User: Which surface does this nanobody cover on its target, a DUF2316 family protein from Lactobacillaceae?

Target: MSLNFLERKRTSKELKSNFELLGKSSKEVAVALGTNEDKINDILNLKNAKMEDPWILKNYMDTEIRKNGKEPIKYSKLVGNHENYYFLDIDYINGKKIE

Starting nanobody: QVQLVESGGGSVQPGGSLRLSCVVSGYTFGGLRIGWFRQVPGKGLEWVSGIGGSGGKTYYADSVKGRFTISQDNAKNTVYLQMNSLKPEDTAMYYCAAEYAFFPSGGEYEYWGKGTQVTVSS

Computed backbone of the complex, before any changes:
């Protein structure tokens, strides 16, 4: 079992915890991000998703959670400015839509 | 379950060329970073080259820069390693490997092929 696998499992739990804190349905989130519920579920499990998709979902949830007067649950690996990670397409993330 | 299958190995003379292929199955290509590694018997694994990200950014070890080119064909779920100007020192078992690259990780690649032998000798 690789370190990356353990980090992905932890990050999936963190995404799901924030998704629950968000209080919106997967359908509502899918509409907001221009995608479908299956894609949102895939991203929450860190499967069948582009490298950028978890960052788009995280950024959306962080913004909406704070709009409701709450603080997002901290992430262990989806931290810092995504612009600092060479493997990410920054323009895609800044588009705020999941294809 | 991600599966990786290498092909294209063989024997060539110094100065020759080979093209290795790595076919990826069982997963969506967009979330994986793919790397090539090589191993001479009795020595450790050496990272050779990598490709990943939506832009298909490529990376090379200093020992192969200018001679090897990594590329991908997303329609075929295949990563290629074009190896030119081969030297006897390039003789090794070549492995492709994959990991999810959603964030920086300190771990090694999670999925590995069985390898393809490259032999460079006269």
């Amino acid at each position: 079992m690789s370190l990356n696998f353990l980090e992905r499992k932890r990050t999936s739990k963190e995404l799901k915890s924030n998704f629950e804190l968000l209080g919106k349905s997967s359908k509502e989130v899918a509409v907001a991000l221009g995608t479908n519920e299956d894609k949102i579920n895939d991203i929450l499990n860190l499967k069948n998703a582009k490298m950028e998709d978890p960052w788009i979902l995280k950024n959306y949830m962080d913004t909406e959670i704070r709009k409701n007067g709450k603080e997002p649950i901290k992430y262990s690996k989806l931290v810092g400015n995504h612009e600092n990670y060479y493997f990410l397409d920054i323009d895609y993330i800044n588009g705020k839509k999941i294809e | 379950q991600v599966q990786l299958v290498e092909s294209g190995g063989g024997s060539v003379q110094p100065g020759g060329s080979l093209r290795l292929s790595c076919v990826v199955s069982g997963y969506t290509f967009g979330g994986l970073r793919i790397g090539w590694f090589r191993q001479v018997p009795g020595k450790g694994l050496e990272w050779v080259s990598g490709i990943g990200g939506s832009g298909g950014k490529t990376y090379y070890a200093d020992s192969v820069k200018g001679r090897f080119t990594i590329s991908q064909d997303n329609a075929k779920n295949t990563v290629y390693l074009q190896m030119n100007s081969l030297k006897p020192e390039d003789t090794a078992m070549y492995y492709c490997a994959a990991e999810y690259a959603f964030f920086p990780s300190g771990g090694e690649y999670e999925y590995w092929g069985k390898g393809t032998q490259v032999t460079v000798s006269s």

Advisor: It covers the target's helix around Arg8, the stretch from Leu46 to Trp55, and loops bearing Lys77, Leu78 and Tyr85 to Phe87. All structures and binding outcomes here are predicted, not measured. Each mutant is compared with the template, the best design so far.

User: Does Arg33→Ile in CDR1 enhance affinity over the starting template?

Advisor: No, predicted affinity is greatly diminished. Binder Arg33 hydrogen-bonds to target Tyr86, which isoleucine's side chain cannot do. The mutant has no reliable pose, so the cause is uncertain.

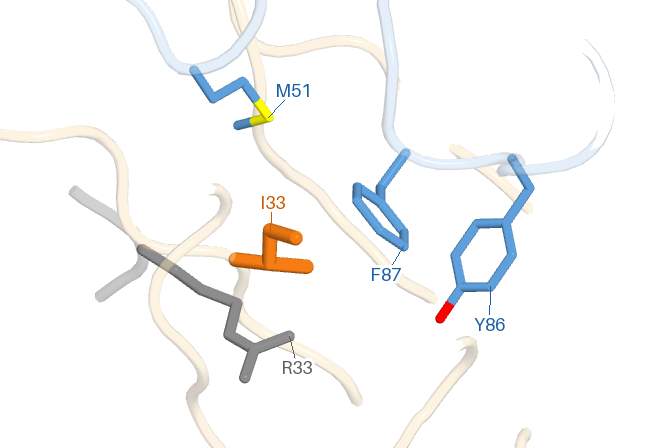
Arg33→Ile near target Met51, Tyr86 and Phe87, with the old side chain gray, the new orange and target residues blue. Dashes in these pictures mark polar contacts in a single prediction; a bond that most other predictions lack is treated as absent in the text.

User: Does Tyr27→Thr in CDR1 strengthen binding?

Advisor: Yes, predicted binding strengthens, and this becomes the template. Tyrosine lies against target Lys47 and Asn48, whereas threonine only grazes Asn48. Binder Arg33 and Tyr59 gain packing against target Phe87, which may compensate.

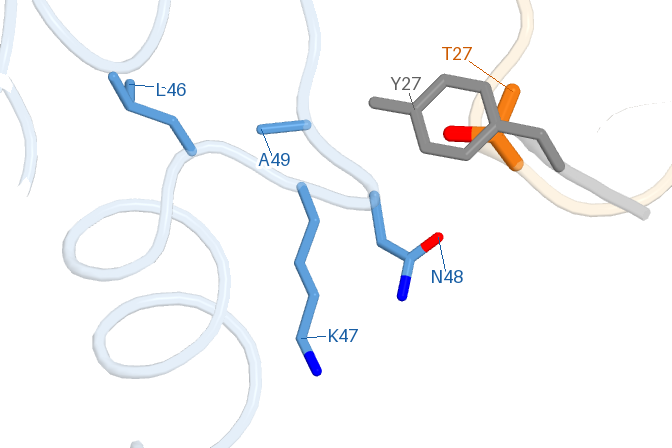
Tyr27→Thr beside target Leu46 to Ala49.

User: Is the Ala101→Gly mutant, in CDR3, a better binder?

Advisor: Yes, it is predicted to be better and is carried forward. Alanine's packing on target Met51 and backbone hydrogen bond to Tyr85 give way to glancing contacts, but binder Pro104 regains target Phe87. Glycine's flexibility may let the loop settle differently.

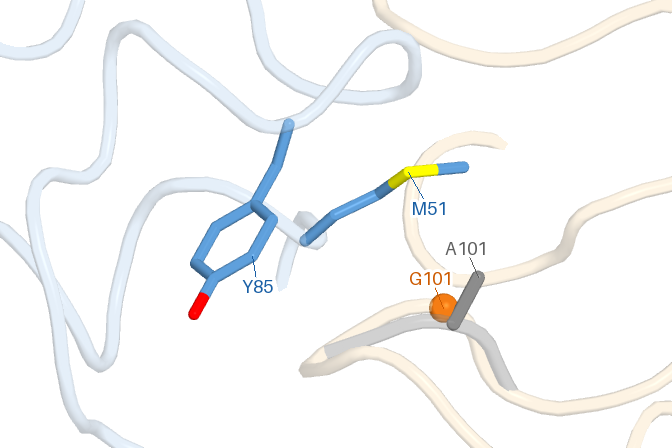
Ala101→Gly beside target Met51 and Tyr85.

User: What does Phe103→Ile in CDR3 do?

Advisor: It sharply weakens predicted binding. Isoleucine keeps target Glu7, Arg8 and Lys77 and adds Thr11, but loses Leu78. Neighbouring binder Phe102 also loses its hydrogen bond to target Trp55, suggesting the ring helps seat the loop.

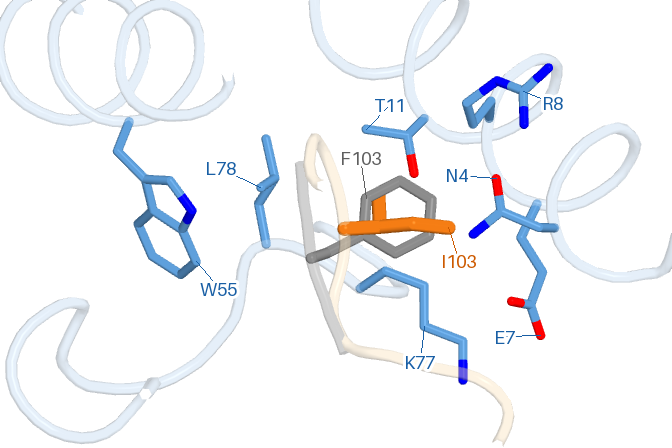
Phe103→Ile among target Glu7, Arg8, Thr11, Lys77 and Leu78.

User: Are Tyr100→Phe, Gly101→Pro and Pro104→Gly together an improvement?

Advisor: No, a large predicted regression, with no dependable pose. In the template, the backbones of Tyr100 and Pro104 bond to target Asn4 and Lys77, respectively. Relocating a rigid proline may distort CDR3, but no single mutation can be blamed.

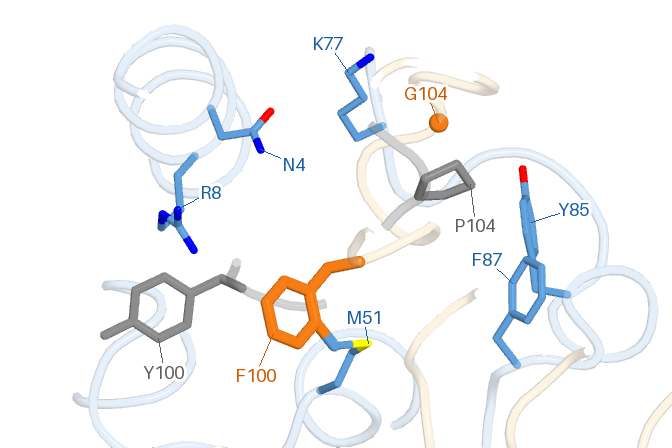
Pro104→Gly and Tyr100→Phe near target Asn4, Arg8, Lys77 and Tyr85.

User: Does Phe29→Leu in CDR1 enhance affinity?

Advisor: No, predicted affinity is comparable, so the template stays. Neither side chain holds a steady target contact. Binder Gly31 gains a hydrogen bond to target Ala49 while binder Thr28 loses one to Asn48, and such trades may cancel.

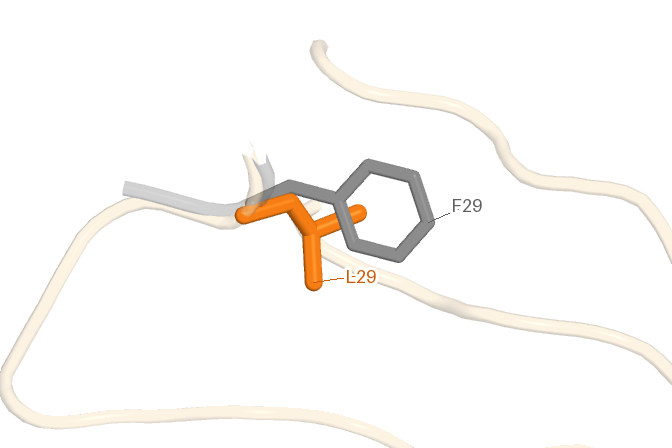
Phe29→Leu, with no target residue close enough to draw.

User: Does Phe103→Leu strengthen binding?

Advisor: No, modelled binding gets much weaker. Leucine retains the ring's partners, even target Leu78, yet binder Phe102 loses target Arg8 and Trp55. With both aliphatic replacements faring badly, aromatic shape seems to matter beyond hydrophobicity.

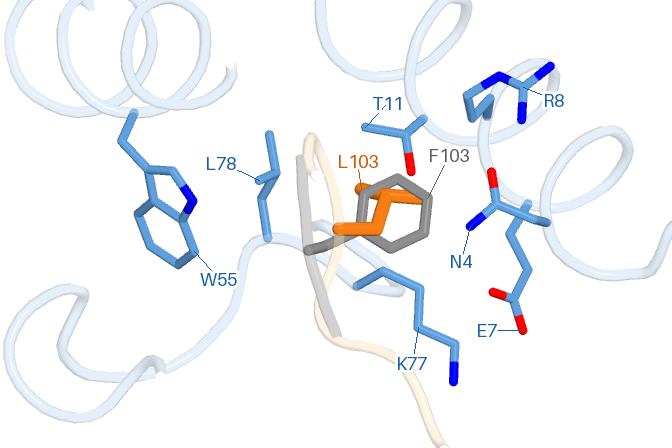
Phe103→Leu among target Arg8, Trp55, Lys77 and Leu78.

User: Is the Ser54→Arg mutant, in CDR2, a better binder?

Advisor: No, it is predicted to be on par and is not kept. Arginine gives up serine's hydrogen bond to target Glu52 and still rests against Asp89, forming no salt bridge with either acid.

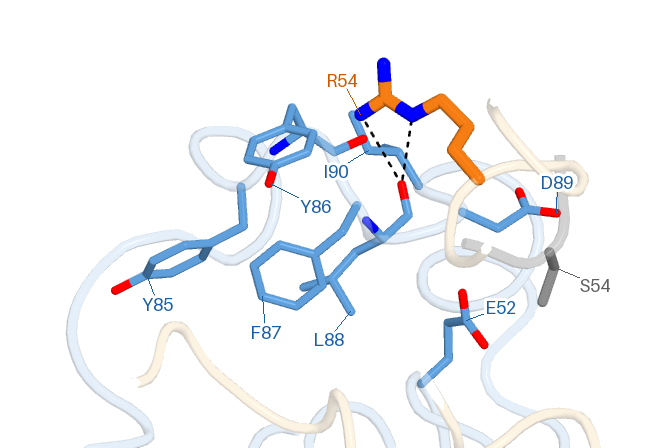
Ser54→Arg near target Glu52 and Asp89.

User: What do Thr27→Tyr, Arg33→Ile and Pro104→Ser do together?

Advisor: They strengthen predicted binding, giving a new template. The restored Tyr27 hydrogen-bonds to the target backbone at Leu46, Asn48 and Ala49. Ile33 keeps arginine's contact with target Phe87, while Ser104 surrenders proline's contacts except for brushing Tyr85. Binder Lys57 and Tyr59 gain bonds to the target backbone at Leu88 and Tyr86.

No mutation earns the credit alone. Arg33→Ile by itself fares badly in the starting design, so its effect appears to depend on context.

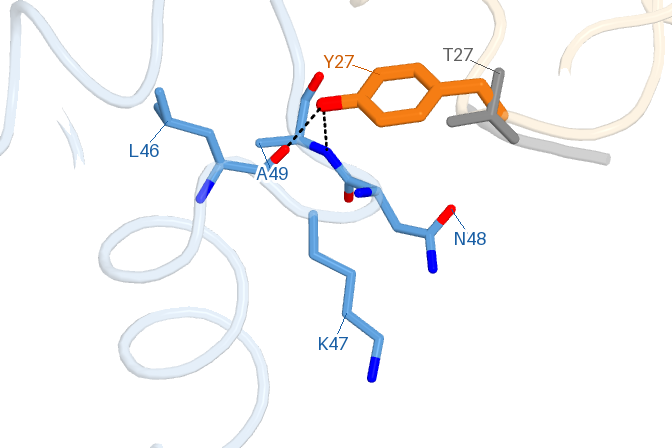
Thr27→Tyr beside target Leu46 to Ala49.

User: Are Gly52→Phe, Gly53→Ile and Tyr59→Phe in CDR2 an improvement?

Advisor: No, a steep predicted regression, without a trustworthy pose. Both glycines sit by target Met51, where bulk may not fit, and Phe59 lacks tyrosine's hydroxyl for bonding to target Tyr86. These effects cannot be separated here.

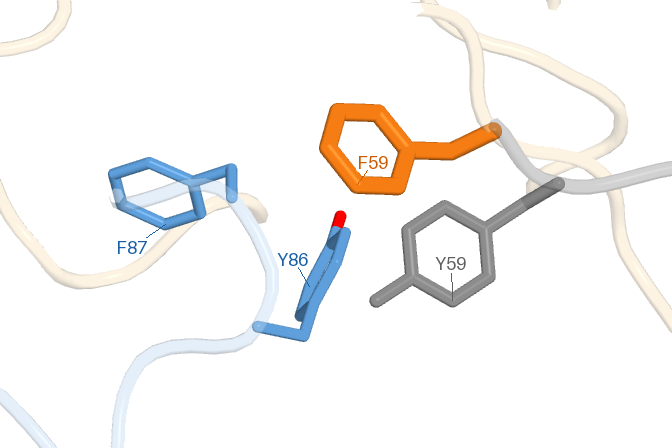
Tyr59→Phe beside target Tyr86 and Phe87.

User: Does Phe29→Leu enhance affinity on the current template?

Advisor: Yes, predicted affinity is enhanced, and the mutation is kept. Position 29 still makes no lasting target contact, but binder Ser54 gains packing on target Tyr92, and binder Ser105 bonds to the backbone of target Tyr86. The benefit is presumably indirect.

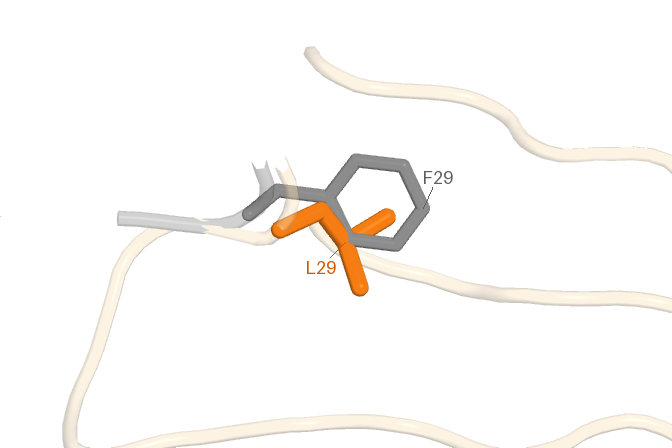
Phe29→Leu, with no target residue within drawing range.

User: Does Lys57→Ser in CDR2 strengthen binding?

Advisor: No, computed binding gets far weaker. Lysine lies against target Phe87 and bonds to the Leu88 backbone, whereas serine bonds to the Tyr86 backbone. Nearby contacts with target Glu52, Asp89 and Tyr92 are lost too, so lysine's reach may brace CDR2.

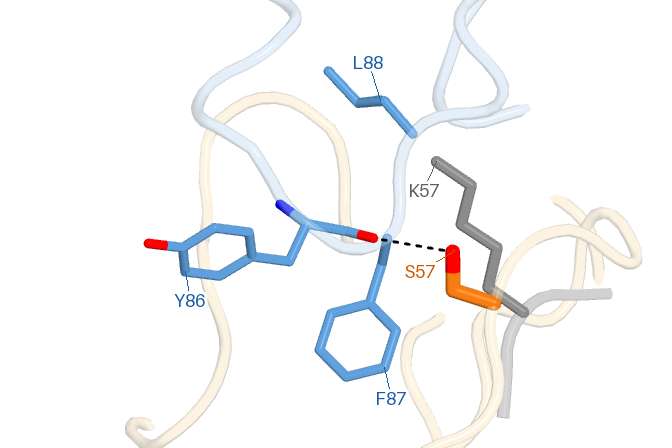
Lys57→Ser beside target Tyr86, Phe87 and Leu88.

User: Is the Gly53→Leu mutant a better binder?

Advisor: No, it is predicted to be far poorer and cannot be placed reliably. Glycine skims target Met51, Glu52 and Phe87. Crowding is plausible, and would also fit the triple mutant containing Ile53.

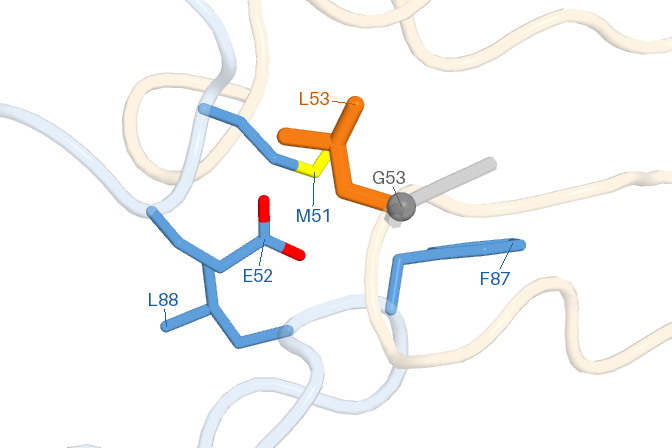
Gly53→Leu laid onto the template's pose, near target Met51, Glu52, Phe87 and Leu88.

User: What do Lys57→Arg, Phe102→Tyr and Ser104→Pro do?

Advisor: Together they greatly weaken predicted binding. Arg57 loses lysine's hold on target Phe87 and Leu88, and Tyr102 loses target Ala49, although Pro104 packs against target Tyr85. Each mutation's share is unclear.

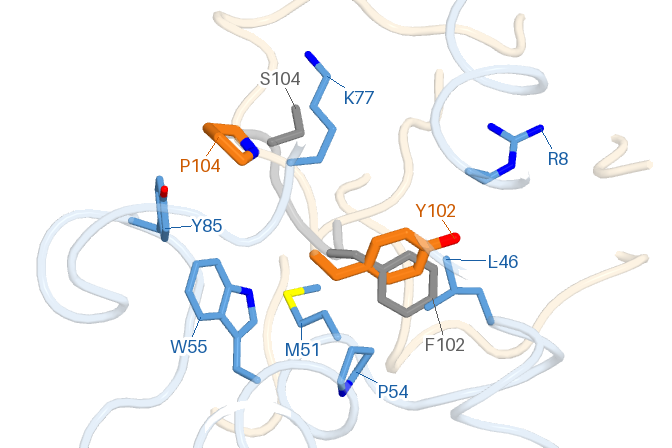
Phe102→Tyr and Ser104→Pro near target Leu46, Met51, Pro54 and Tyr85.

User: Is Phe102→Ile in CDR3 an improvement?

Advisor: No, a large predicted regression. Phenylalanine nestles among target Arg8, Leu46, Ala49, Met51 and Pro54, with its backbone bonded to Trp55. Isoleucine loses Arg8, Ala49 and Trp55, probably underfilling this pocket. Binder Glu110 also loses its salt bridge to Arg8.

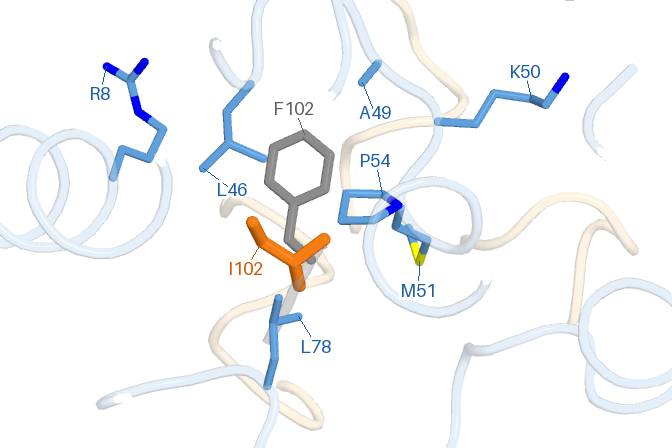
Phe102→Ile among target Arg8, Leu46, Ala49, Met51 and Pro54.

User: Does Phe102→Tyr alone enhance affinity?

Advisor: No, predicted affinity is diminished, though less severely. Tyrosine keeps the backbone bond to target Trp55 but loses Arg8 and Ala49. Its hydroxyl may be a poor fit for this largely nonpolar pocket.

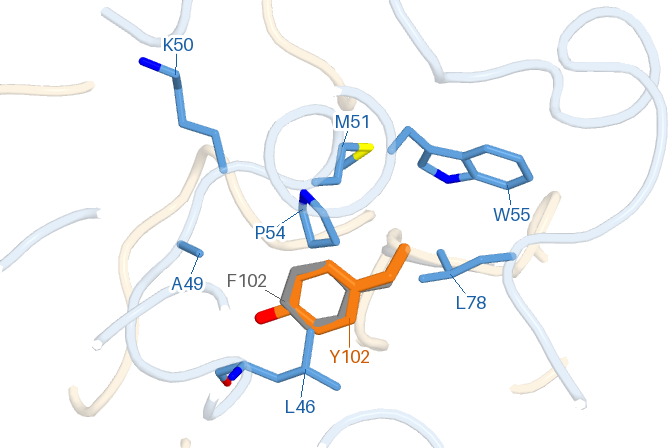
Phe102→Tyr among target Leu46, Ala49, Met51, Pro54 and Trp55.

User: Do Tyr27→Phe, Ser54→Ala and Tyr59→Ser strengthen binding?

Advisor: No, predicted binding gets weaker. Phe27 loses the bonds to the target backbone, Ala54 the side-chain bond to target Glu52, and Ser59 both the bond to target Tyr86 and packing on Phe87. Most packing survives, suggesting the hydrogen bonds matter collectively.

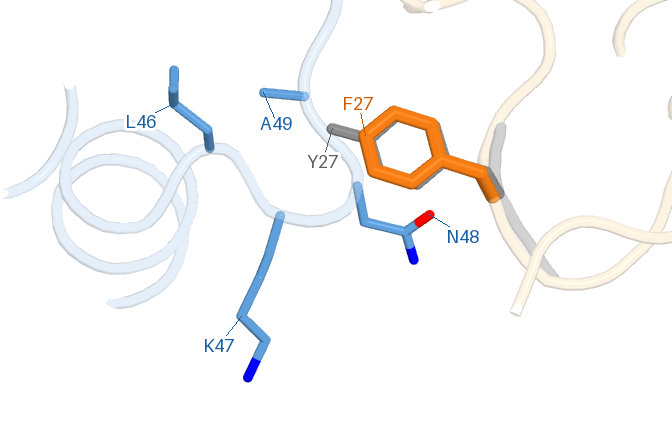
Tyr27→Phe beside target Leu46 to Ala49.

User: Is the Gly30→Ile mutant, in CDR1, a better binder?

Advisor: No, it is predicted to be poorer. Isoleucine keeps the backbone bond to target Met51 and adds contact with Lys50, but binder Ser54 loses its backbone bond to target Glu52 and packing on Tyr92. The added bulk may displace CDR2.

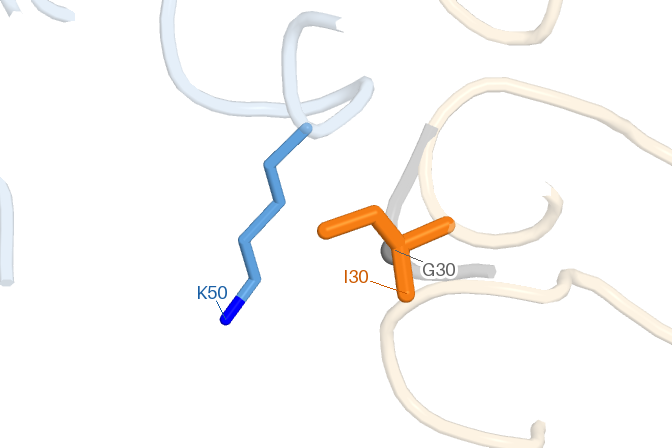
Gly30→Ile beside target Lys50.

User: What does Glu108→Ser in CDR3 do?

Advisor: Nothing notable; predicted binding holds steady and the template stays. Either residue only brushes target Asn4, so the charge seems to contribute little.

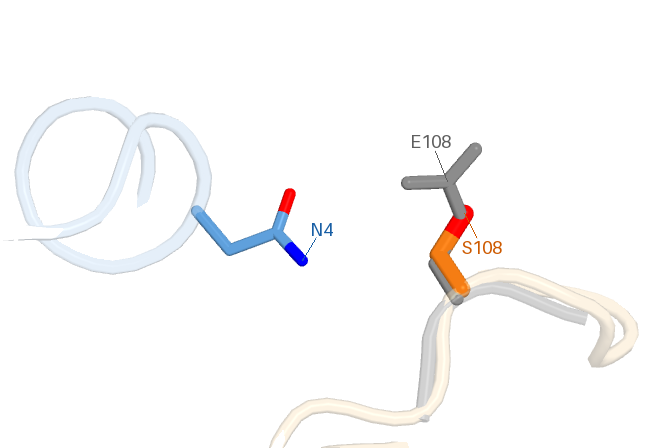
Glu108→Ser beside target Asn4.

User: Which design is best overall?

Advisor: The one carrying Phe29→Leu, Arg33→Ile, Ala101→Gly and Pro104→Ser, with Tyr27 restored. It is predicted to bind far better than the start, with a confidently modelled interface.

Final nanobody: QVQLVESGGGSVQPGGSLRLSCVVSGYTLGGLIIGWFRQVPGKGLEWVSGIGGSGGKTYYADSVKGRFTISQDNAKNTVYLQMNSLKPEDTAMYYCAAEYGFFSSGGEYEYWGKGTQVTVSS

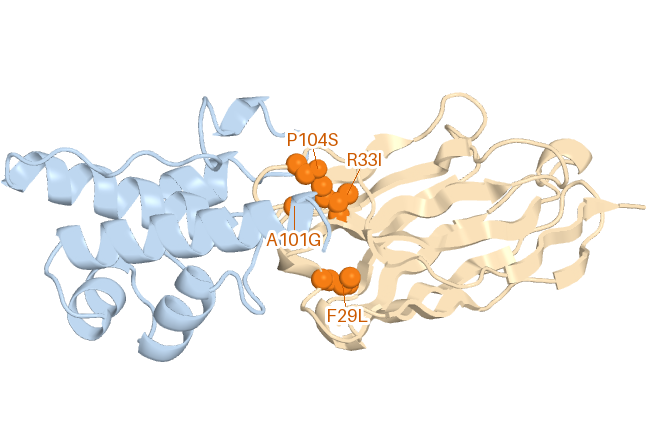
The final complex, with the target pale blue, the binder pale orange and side chains that differ from the start as orange spheres.

User: What does this target want from a binder?

Advisor: The predictions favor phenylalanines at binder positions 102 and 103, the first among target Leu46, Met51 and Pro54, the second between the Arg8 helix and the Lys77 loop. Around them, they favor a long lysine at 57 reaching across target Phe87 and, as a group in the final design, hydrogen-bonding Tyr27, Ser54 and Tyr59. Glycine is preferred at binder positions 30, 53 and 101, while the choices at 27, 29 and 33 appear to depend on their surroundings.

They disfavor aliphatic replacements for either phenylalanine, a hydroxyl on the ring at 102, a short side chain at 57, and bulk at 30 or 53.